# A nanobody against a plant HMA domain

The target is an HMA domain-containing protein from flowering plants (Mesangiospermae): MMKQKIVVKVEMRCEKCRTKALKVAAKMNGVSSMGLEGEEKDKVVVIGDGIDSVKFVKRLRRKVGGVQIVSVTAVA

The starting binder is a nanobody (VHH): QLQLVESGGGLVQAGGSMRLSCAASGTIFHYEMGWHRQAPGKQRELVAKILFDLPSYDDSVKGRFTISRDNTKNTVYLQMNSLKVEDTAVYYCAAESILDDDLVYWGQGTQVTVSS

Structure prediction before any mutation:
Amino acid sequence: MMKQKIVVKVEMRCEKCRTKALKVAAKMNGVSSMGLEGEEKDKVVVIGDGIDSVKFVKRLRRKVGGVQIVSVTAVA
Amino acid sequence: QLQLVESGGGLVQAGGSMRLSCAASGTIFHYEMGWHRQAPGKQRELVAKILFDLPSYDDSVKGRFTISRDNTKNTVYLQMNSLKVEDTAVYYCAAESILDDDLVYWGQGTQVTVSS
């Protein structure tokens, strides 16, 4: 079974933006692990199976701010 | 139904330290975990929350209290340092569902008493 690791960079313009971003990620189907990375904690990392990256980005843009996909890789 | 059981409370002198634990009956992955407290005659108030690896604190406890979680043990902790008499309260563990905004589970509470 191949899992995906998706890393997105999100514009965190507000105090609660990190919380909002994590909640959006947690609600995506297929997520089994997640967290924040980067010095500014502005990269959301999700790991899982069957995650719809287009829907993920759209939801983040709607609820949080600008989003750039950094990577989508296959992991064991 | 997620069950939460707090432990670690008791009597401590001002300036002292105490660590609270909250053991959950199942996975806490989809929950924002938190500690609340209620002093006699007052409303229950938020002390600290943790969402995955992101903690947040009430201003009155910043720098003195640390929330942490261990997903492998389904347990949440509150390390309380430099305790003050005004920290005296019943401390409650809470699990707020990320998936269902209406779902919140509470523990039974553990008494923390700080004497001068």
């Amino acid at each position: 079974m191949m899992k995906q690791k998706i890393v997105v960079k999100v514009e965190m313009r507000c105090e609660k933006c990190r919380t909002k971003a994590l909640k959006v990620a947690a609600k995506m189907n297929g997520v089994s692990s997640m967290g924040l990375e980067g010095e500014e904690k502005d990269k959301v990392v999700v790991i899982g199976d069957g995650i719809d990256s287009v829907k993920f980005v759209k939801r983040l843009r709607r609820k949080v701010g600008g989003v750039q996909i950094v990577s989508v890789t296959a992991v064991a | 139904q997620l069950q939460l059981v707090e432990s670690g409370g008791g009597l401590v002198q001002a300036g002292g330290s105490m660590r609270l634990s909250c053991a959950a009956s199942g996975t806490i992955f989809h929950y924002e975990m938190g500690w609340h407290r209620q002093a006699p005659g007052k409303q229950r108030e938020l002390v600290a929350k943790i969402l995955f690896d992101l903690p947040s604190y009430d201003d009155s406890v910043k720098g003195r209290f640390t929330i942490s979680r261990d997903n492998t043990k389904n347990t949440v902790y509150l390390q309380m340092n430099s305790l003050k008499v005004e920290d005296t309260a019943v401390y409650y563990c809470a699990a707020e569902s990320i998936l269902d905004d209406d779902l919140v589970y509470w523990g039974q509470g553990t008494q923390v008493t700080v004497s001068s």

The site spans a target helix (R18, T19, L22, K23, A26, K27) and a strand (S32 to L36), with V31 in the loop between them. The binder meets it with its CDR1, CDR2 and CDR3 loops. Numbering runs sequentially along each chain rather than by an antibody scheme, and every swap is in the binder. All structures and binding effects described here are computed predictions, not measurements.

## CDR1 and CDR2 along the strand and helix

What does F to S at position 29 do to the starting design?

Result: Predicted affinity falls sharply. In CDR1, F29 lies against target S32, S33 and M34, whereas the serine mutant cannot be placed reliably. A small polar group probably cannot replace the ring's broad contact with the strand.

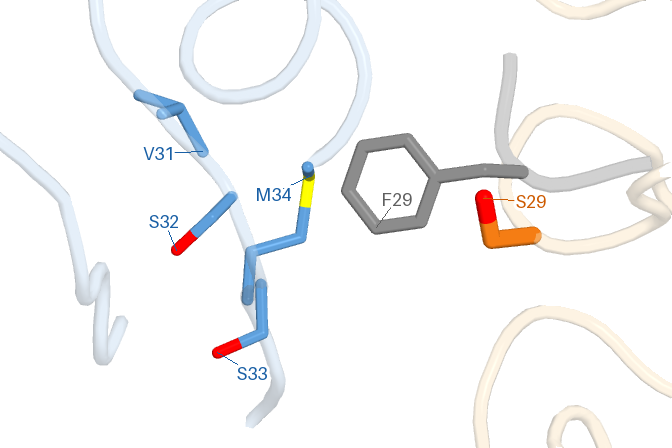
F to S at position 29, with the old side chain gray, the new one orange and target V31 to M34 blue. The close-ups each come from a single predicted structure, whose polar contacts are dashed; some don't hold up in repeat predictions, and the text doesn't count them.

How does L to F at position 54 fare?

Result: The mutant is far less likely to bind, by the model. In CDR2, L54 nestles against target R18, L22 and L36, bridging helix and strand. Phenylalanine yields no dependable complex, suggesting that a rigid ring fits poorly despite being hydrophobic too.

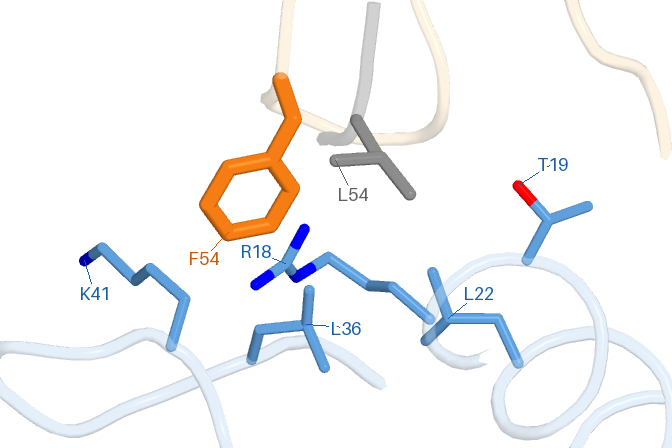
L to F at position 54, near target R18, L22 and L36.

What follows from D to H at position 53?

Result: Predicted affinity drops steeply, so the starting design remains the running best. Binder D53 hydrogen-bonds to the backbone of target L36. With histidine the binding geometry is uncertain, perhaps because its ring is too bulky beside the strand.

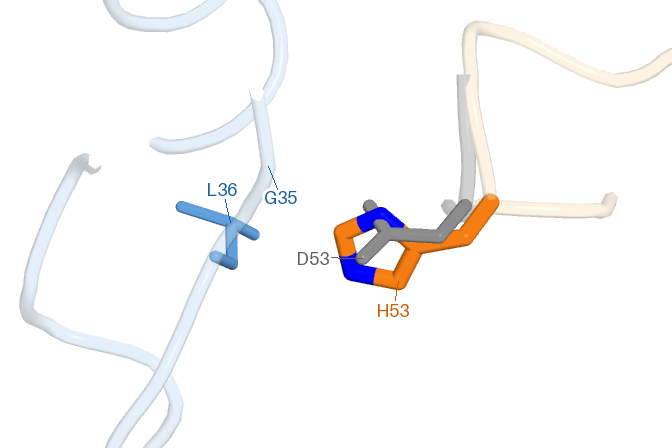
D to H at position 53, beside target G35 and L36.

And D to N at position 53?

Result: Predicted affinity rises greatly, and this mutant becomes the running best. N53 keeps the hydrogen bond to the target's L36 backbone and also rests against G35. Asparagine is about the size of aspartate but is neutral and can donate hydrogen bonds, which may suit a partly buried spot against backbone.

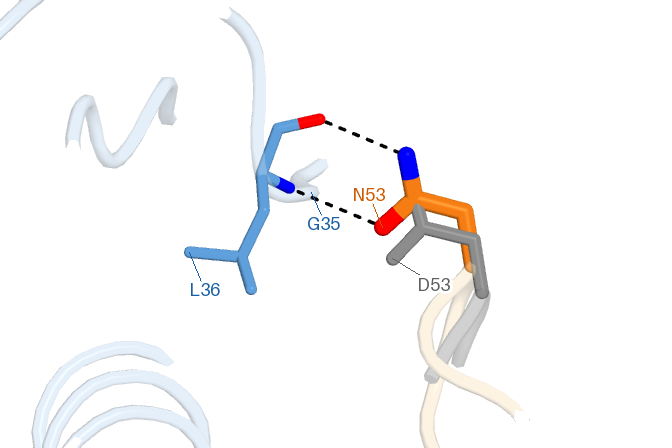
D to N at position 53, beside target G35 and L36.

With N53 in place, what does F to L at position 29 do?

Result: There is a large fall in predicted affinity. In the running best, F29 covers target V31 through M34, while leucine reaches only S32. Hydrophobic character alone seems insufficient without the broad, flat ring.

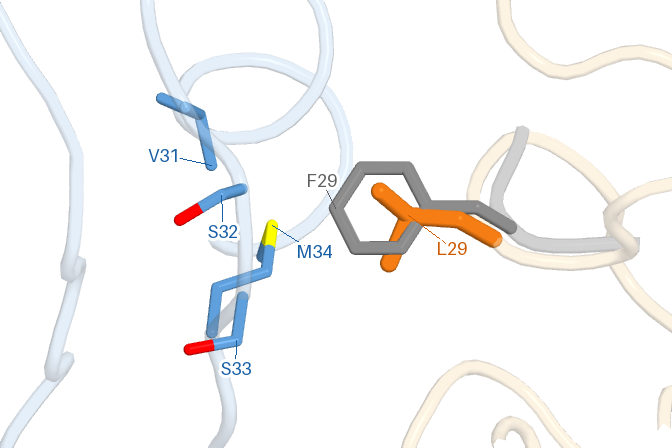
F to L at position 29, with target V31 to M34.

## The margins of the interface

What is the effect of S to K at position 56?

Result: Predicted affinity rises, and K56 joins N53 in the running best. Serine at this CDR2 position has no consistent partner, but lysine hydrogen-bonds to target T19. Its greater length presumably brings the helix within reach.

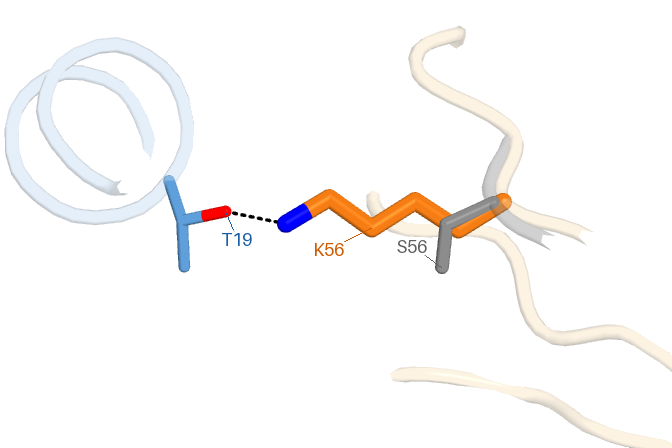
S to K at position 56, with target T19.

How about E to D at position 96?

Result: Predicted affinity is essentially unchanged, and E96 stays. Neither acid makes lasting contact with the target from this CDR3 position, which may be why shortening the side chain matters little.

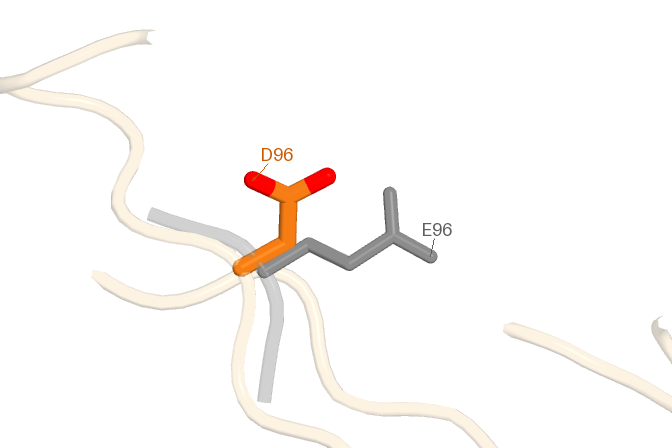
E to D at position 96, with no target residue close enough to show.

## Across the main contact face

What happens when F to L at position 29 accompanies N to Q at position 53?

Result: By the model, binding becomes much less likely. F29 had covered target V31, S32 and M34, and N53 had engaged G35 and L36, but the double mutant has no trustworthy placement. The leucine swap was already harmful alone, so this pair cannot reveal glutamine's share.

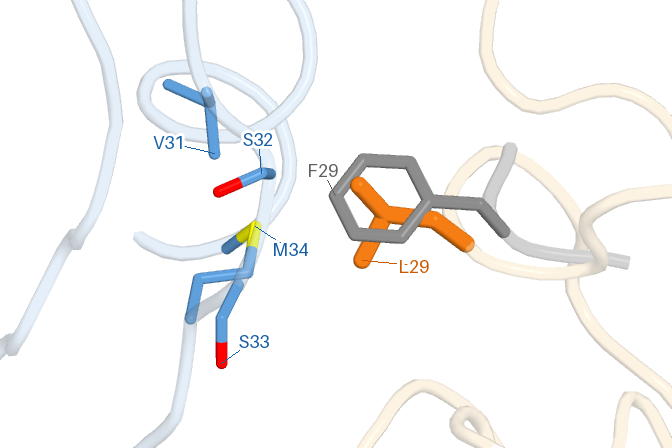
F to L at position 29, with target V31 to M34.

What does F to N at position 29 bring?

Result: Predicted affinity falls far below that of the running best. The ring's packing against target V31, S32 and M34 gives way to an unresolved binding mode. Like serine, asparagine probably offers too little nonpolar surface.

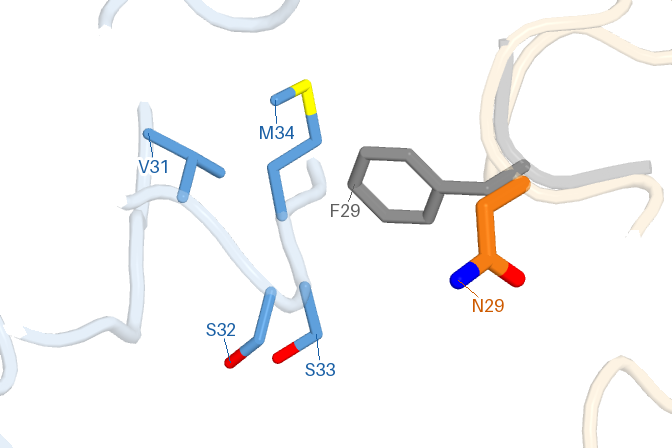
F to N at position 29, facing target V31 to M34.

How do H to N at position 30 and K to S at position 56 fare together?

Result: The pair lowers predicted affinity greatly. In the running best, H30 of CDR1 leans on target A26 and hydrogen-bonds to its backbone, while K56 bonds to target T19. Neither replacement holds a steady contact. Binder F29 also loses target V31, and binder I98 loses target K23. The fall seems larger than undoing the lysine swap would explain, which suggests that H30 matters too.

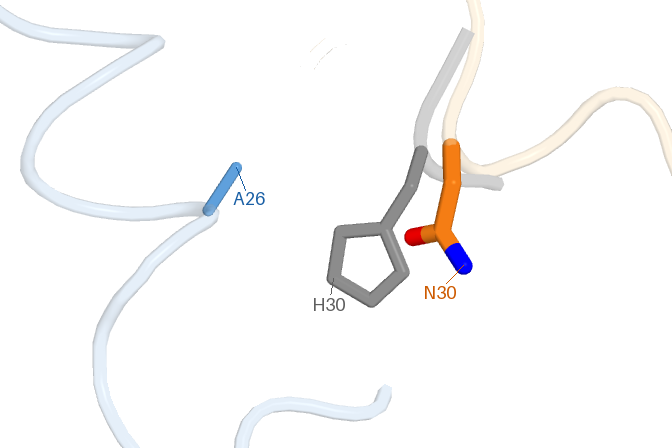
H to N at position 30, beside target A26.

What about N to Q at position 53 alone?

Result: This mutant is much less likely to bind, according to the model. Glutamine only grazes target G35 and L36, without asparagine's backbone hydrogen bond, and binder L54 loses its contact with L36. A new contact between binder L99 and target K27 does not compensate. The extra methylene probably carries the amide out of position.

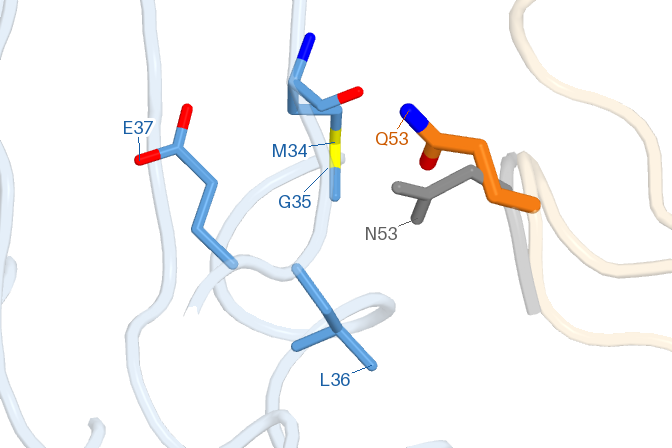
N to Q at position 53, along target M34 to E37.

Where does F to T at position 29 lead?

Result: Predicted affinity falls heavily. Phenylalanine spans target V31, S32 and M34, but with threonine no convincing arrangement emerges. Its short, branched side chain likely covers too little of the strand.

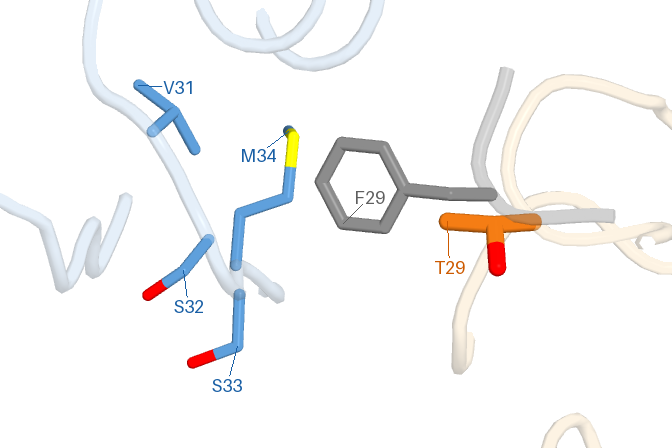
F to T at position 29, facing target V31 to M34.

What comes of N to Y at position 53?

Result: A steep loss of predicted affinity follows. Asparagine fits against target G35 and L36, while the tyrosine mutant cannot be positioned with confidence. As with histidine, a ring may be too large here.

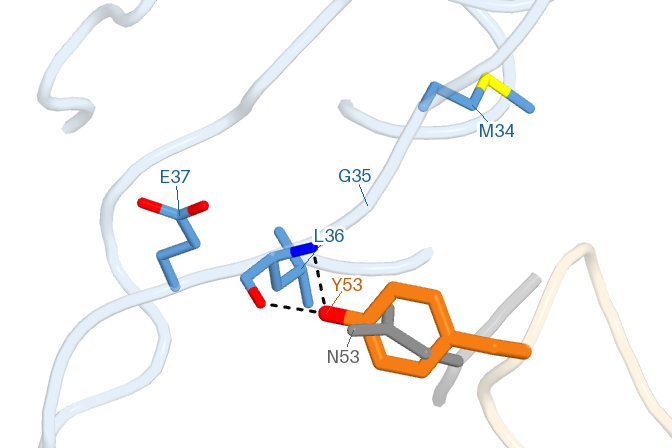
N to Y at position 53, along target M34 to E37.

## Facing the helix

How does L to H at position 51 affect the design?

Result: The model makes binding far less likely. L51 of CDR2 sits against target T19, L22 and K23, and the mutant's placement is doubtful. Polar histidine is plausibly a poor match for L22 and the nonpolar parts of its neighbours.

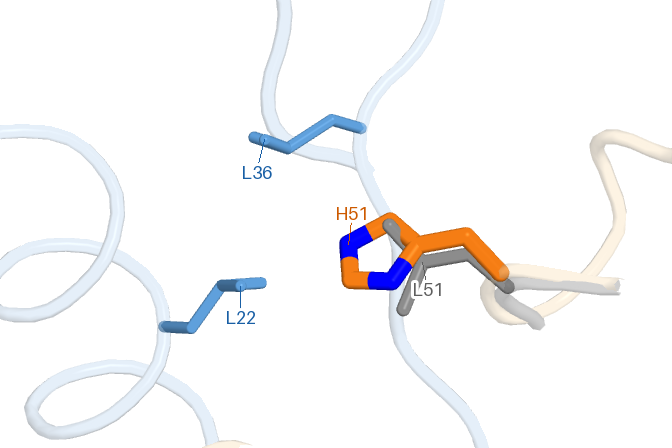
L to H at position 51, with the old binder laid onto the new pose near target L22 and L36.

What does I to A at position 98 change?

Result: Predicted affinity falls, though less severely. I98 of CDR3 presses on target K23 and A26, whereas alanine merely brushes these and K27. Binder L99 gains contact with A26 and K27, but H30 loses its hold on target A26 and F29 loses target V31. Isoleucine's bulk may therefore help seat CDR1 as well.

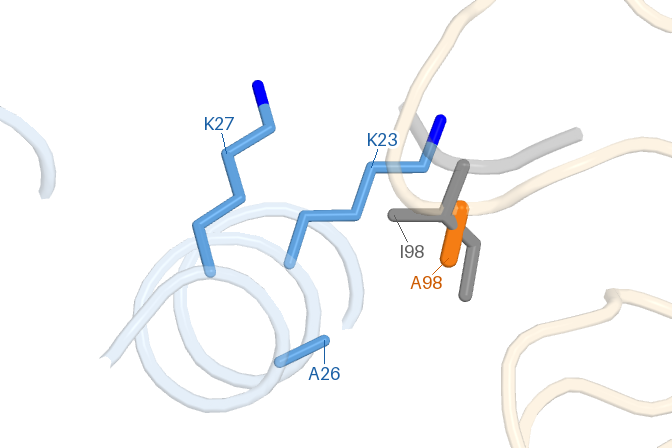
I to A at position 98, near target K23, A26 and K27.

And H to E at position 30?

Result: Predicted affinity drops sharply. Histidine packs against target A26 and bonds to its backbone, while glutamate leaves the complex ill-defined. Glutamate lacks the ring and normally cannot donate a hydrogen bond. Since asparagine, a donor, also lost this contact in the earlier pair, shape may count too.

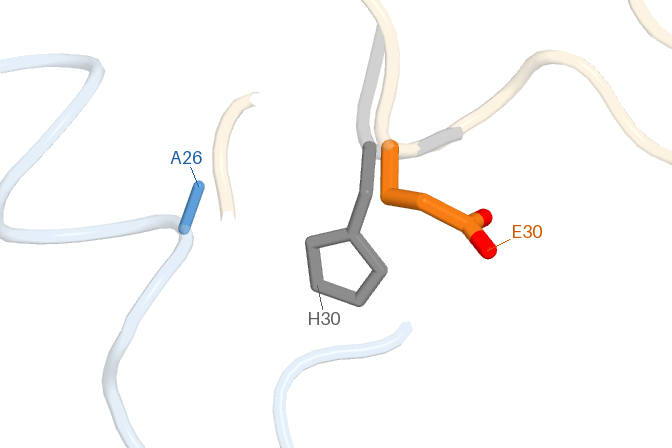
H to E at position 30, beside target A26.

## The strand and the rim

What is the outcome of N to S at position 53?

Result: Binding is far less likely, by the model. Serine only skims target L36, giving up the backbone bond and the G35 contact, although binder L99 picks up target K27. Serine appears too short where glutamine appears too long.

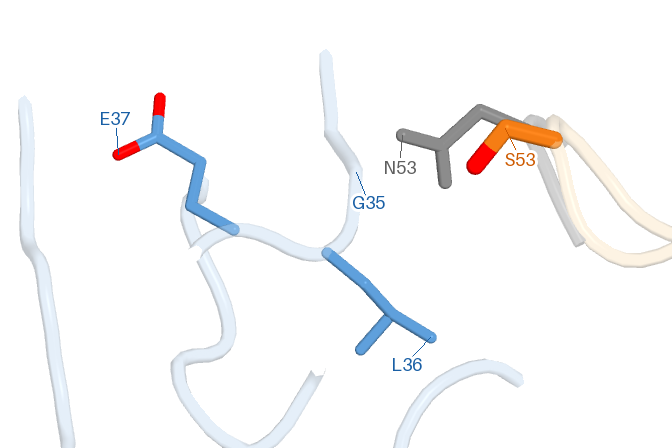
N to S at position 53, with target G35, L36 and E37.

What do P to A at position 55 and D to E at position 101 do together?

Result: Predicted affinity rises, and both swaps enter the running best. Position 55 in CDR2 has no stable target contact before or after. In CDR3, D101 has none either, while E101 lightly touches target K27. A longer acid near lysine or a more flexible CDR2 backbone could help, but the contacts explain little and neither swap is tested alone.

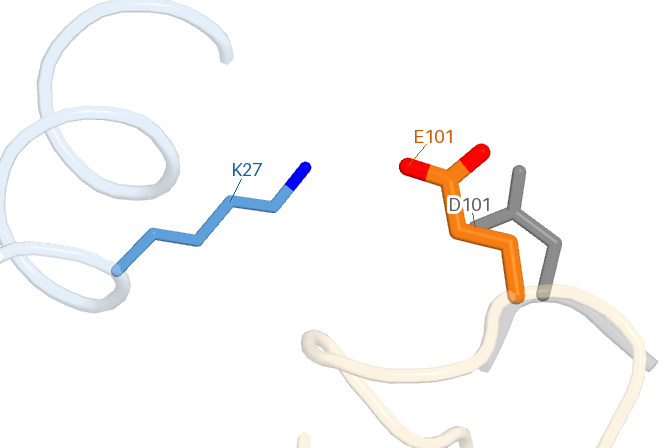
D to E at position 101, near target K27.

## The whole interface

The best design overall is: QLQLVESGGGLVQAGGSMRLSCAASGTIFHYEMGWHRQAPGKQRELVAKILFNLAKYDDSVKGRFTISRDNTKNTVYLQMNSLKVEDTAVYYCAAESILDEDLVYWGQGTQVTVSS

It carries N53, A55, K56 and E101. Its predicted affinity is far above that of the starting design, and its interface is modelled with confidence.

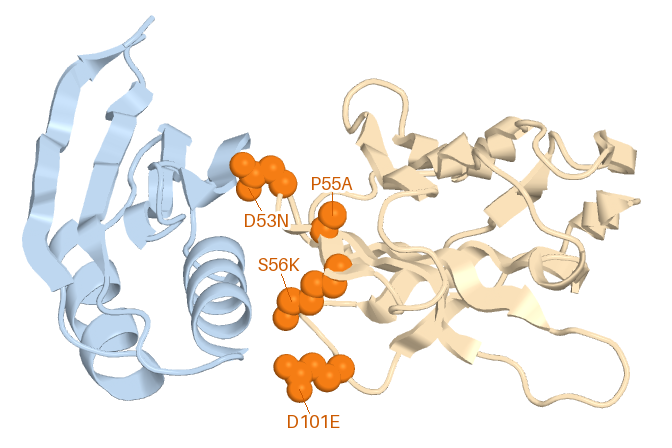
The final complex, with the target pale blue, the binder pale orange and side chains that differ from the start as orange spheres.

## What this target wants from a binder

Along the target strand, the predictions favor a broad ring at binder position 29, where phenylalanine covers V31, S32 and M34. At position 53 they favor asparagine, a neutral amide with the reach to lie on target G35 and bond to the L36 backbone.

Toward the helix, they favor hydrophobic packing by binder L51, L54 and I98, with H30 against target A26 and K56 reaching target T19. Binder F52 also packs against target L22, A26 and M34, though no swap tests it. A55 and E101 are supported only as a pair.

The predictions argue against smaller or polar residues at position 29, and against shorter, longer, aromatic or acidic ones at 53. They also discourage glutamate (and probably asparagine) at 30, histidine at 51, phenylalanine at 54 and alanine at 98. At the heart of this site, a side chain seems to need a matching shape as well as matching chemistry.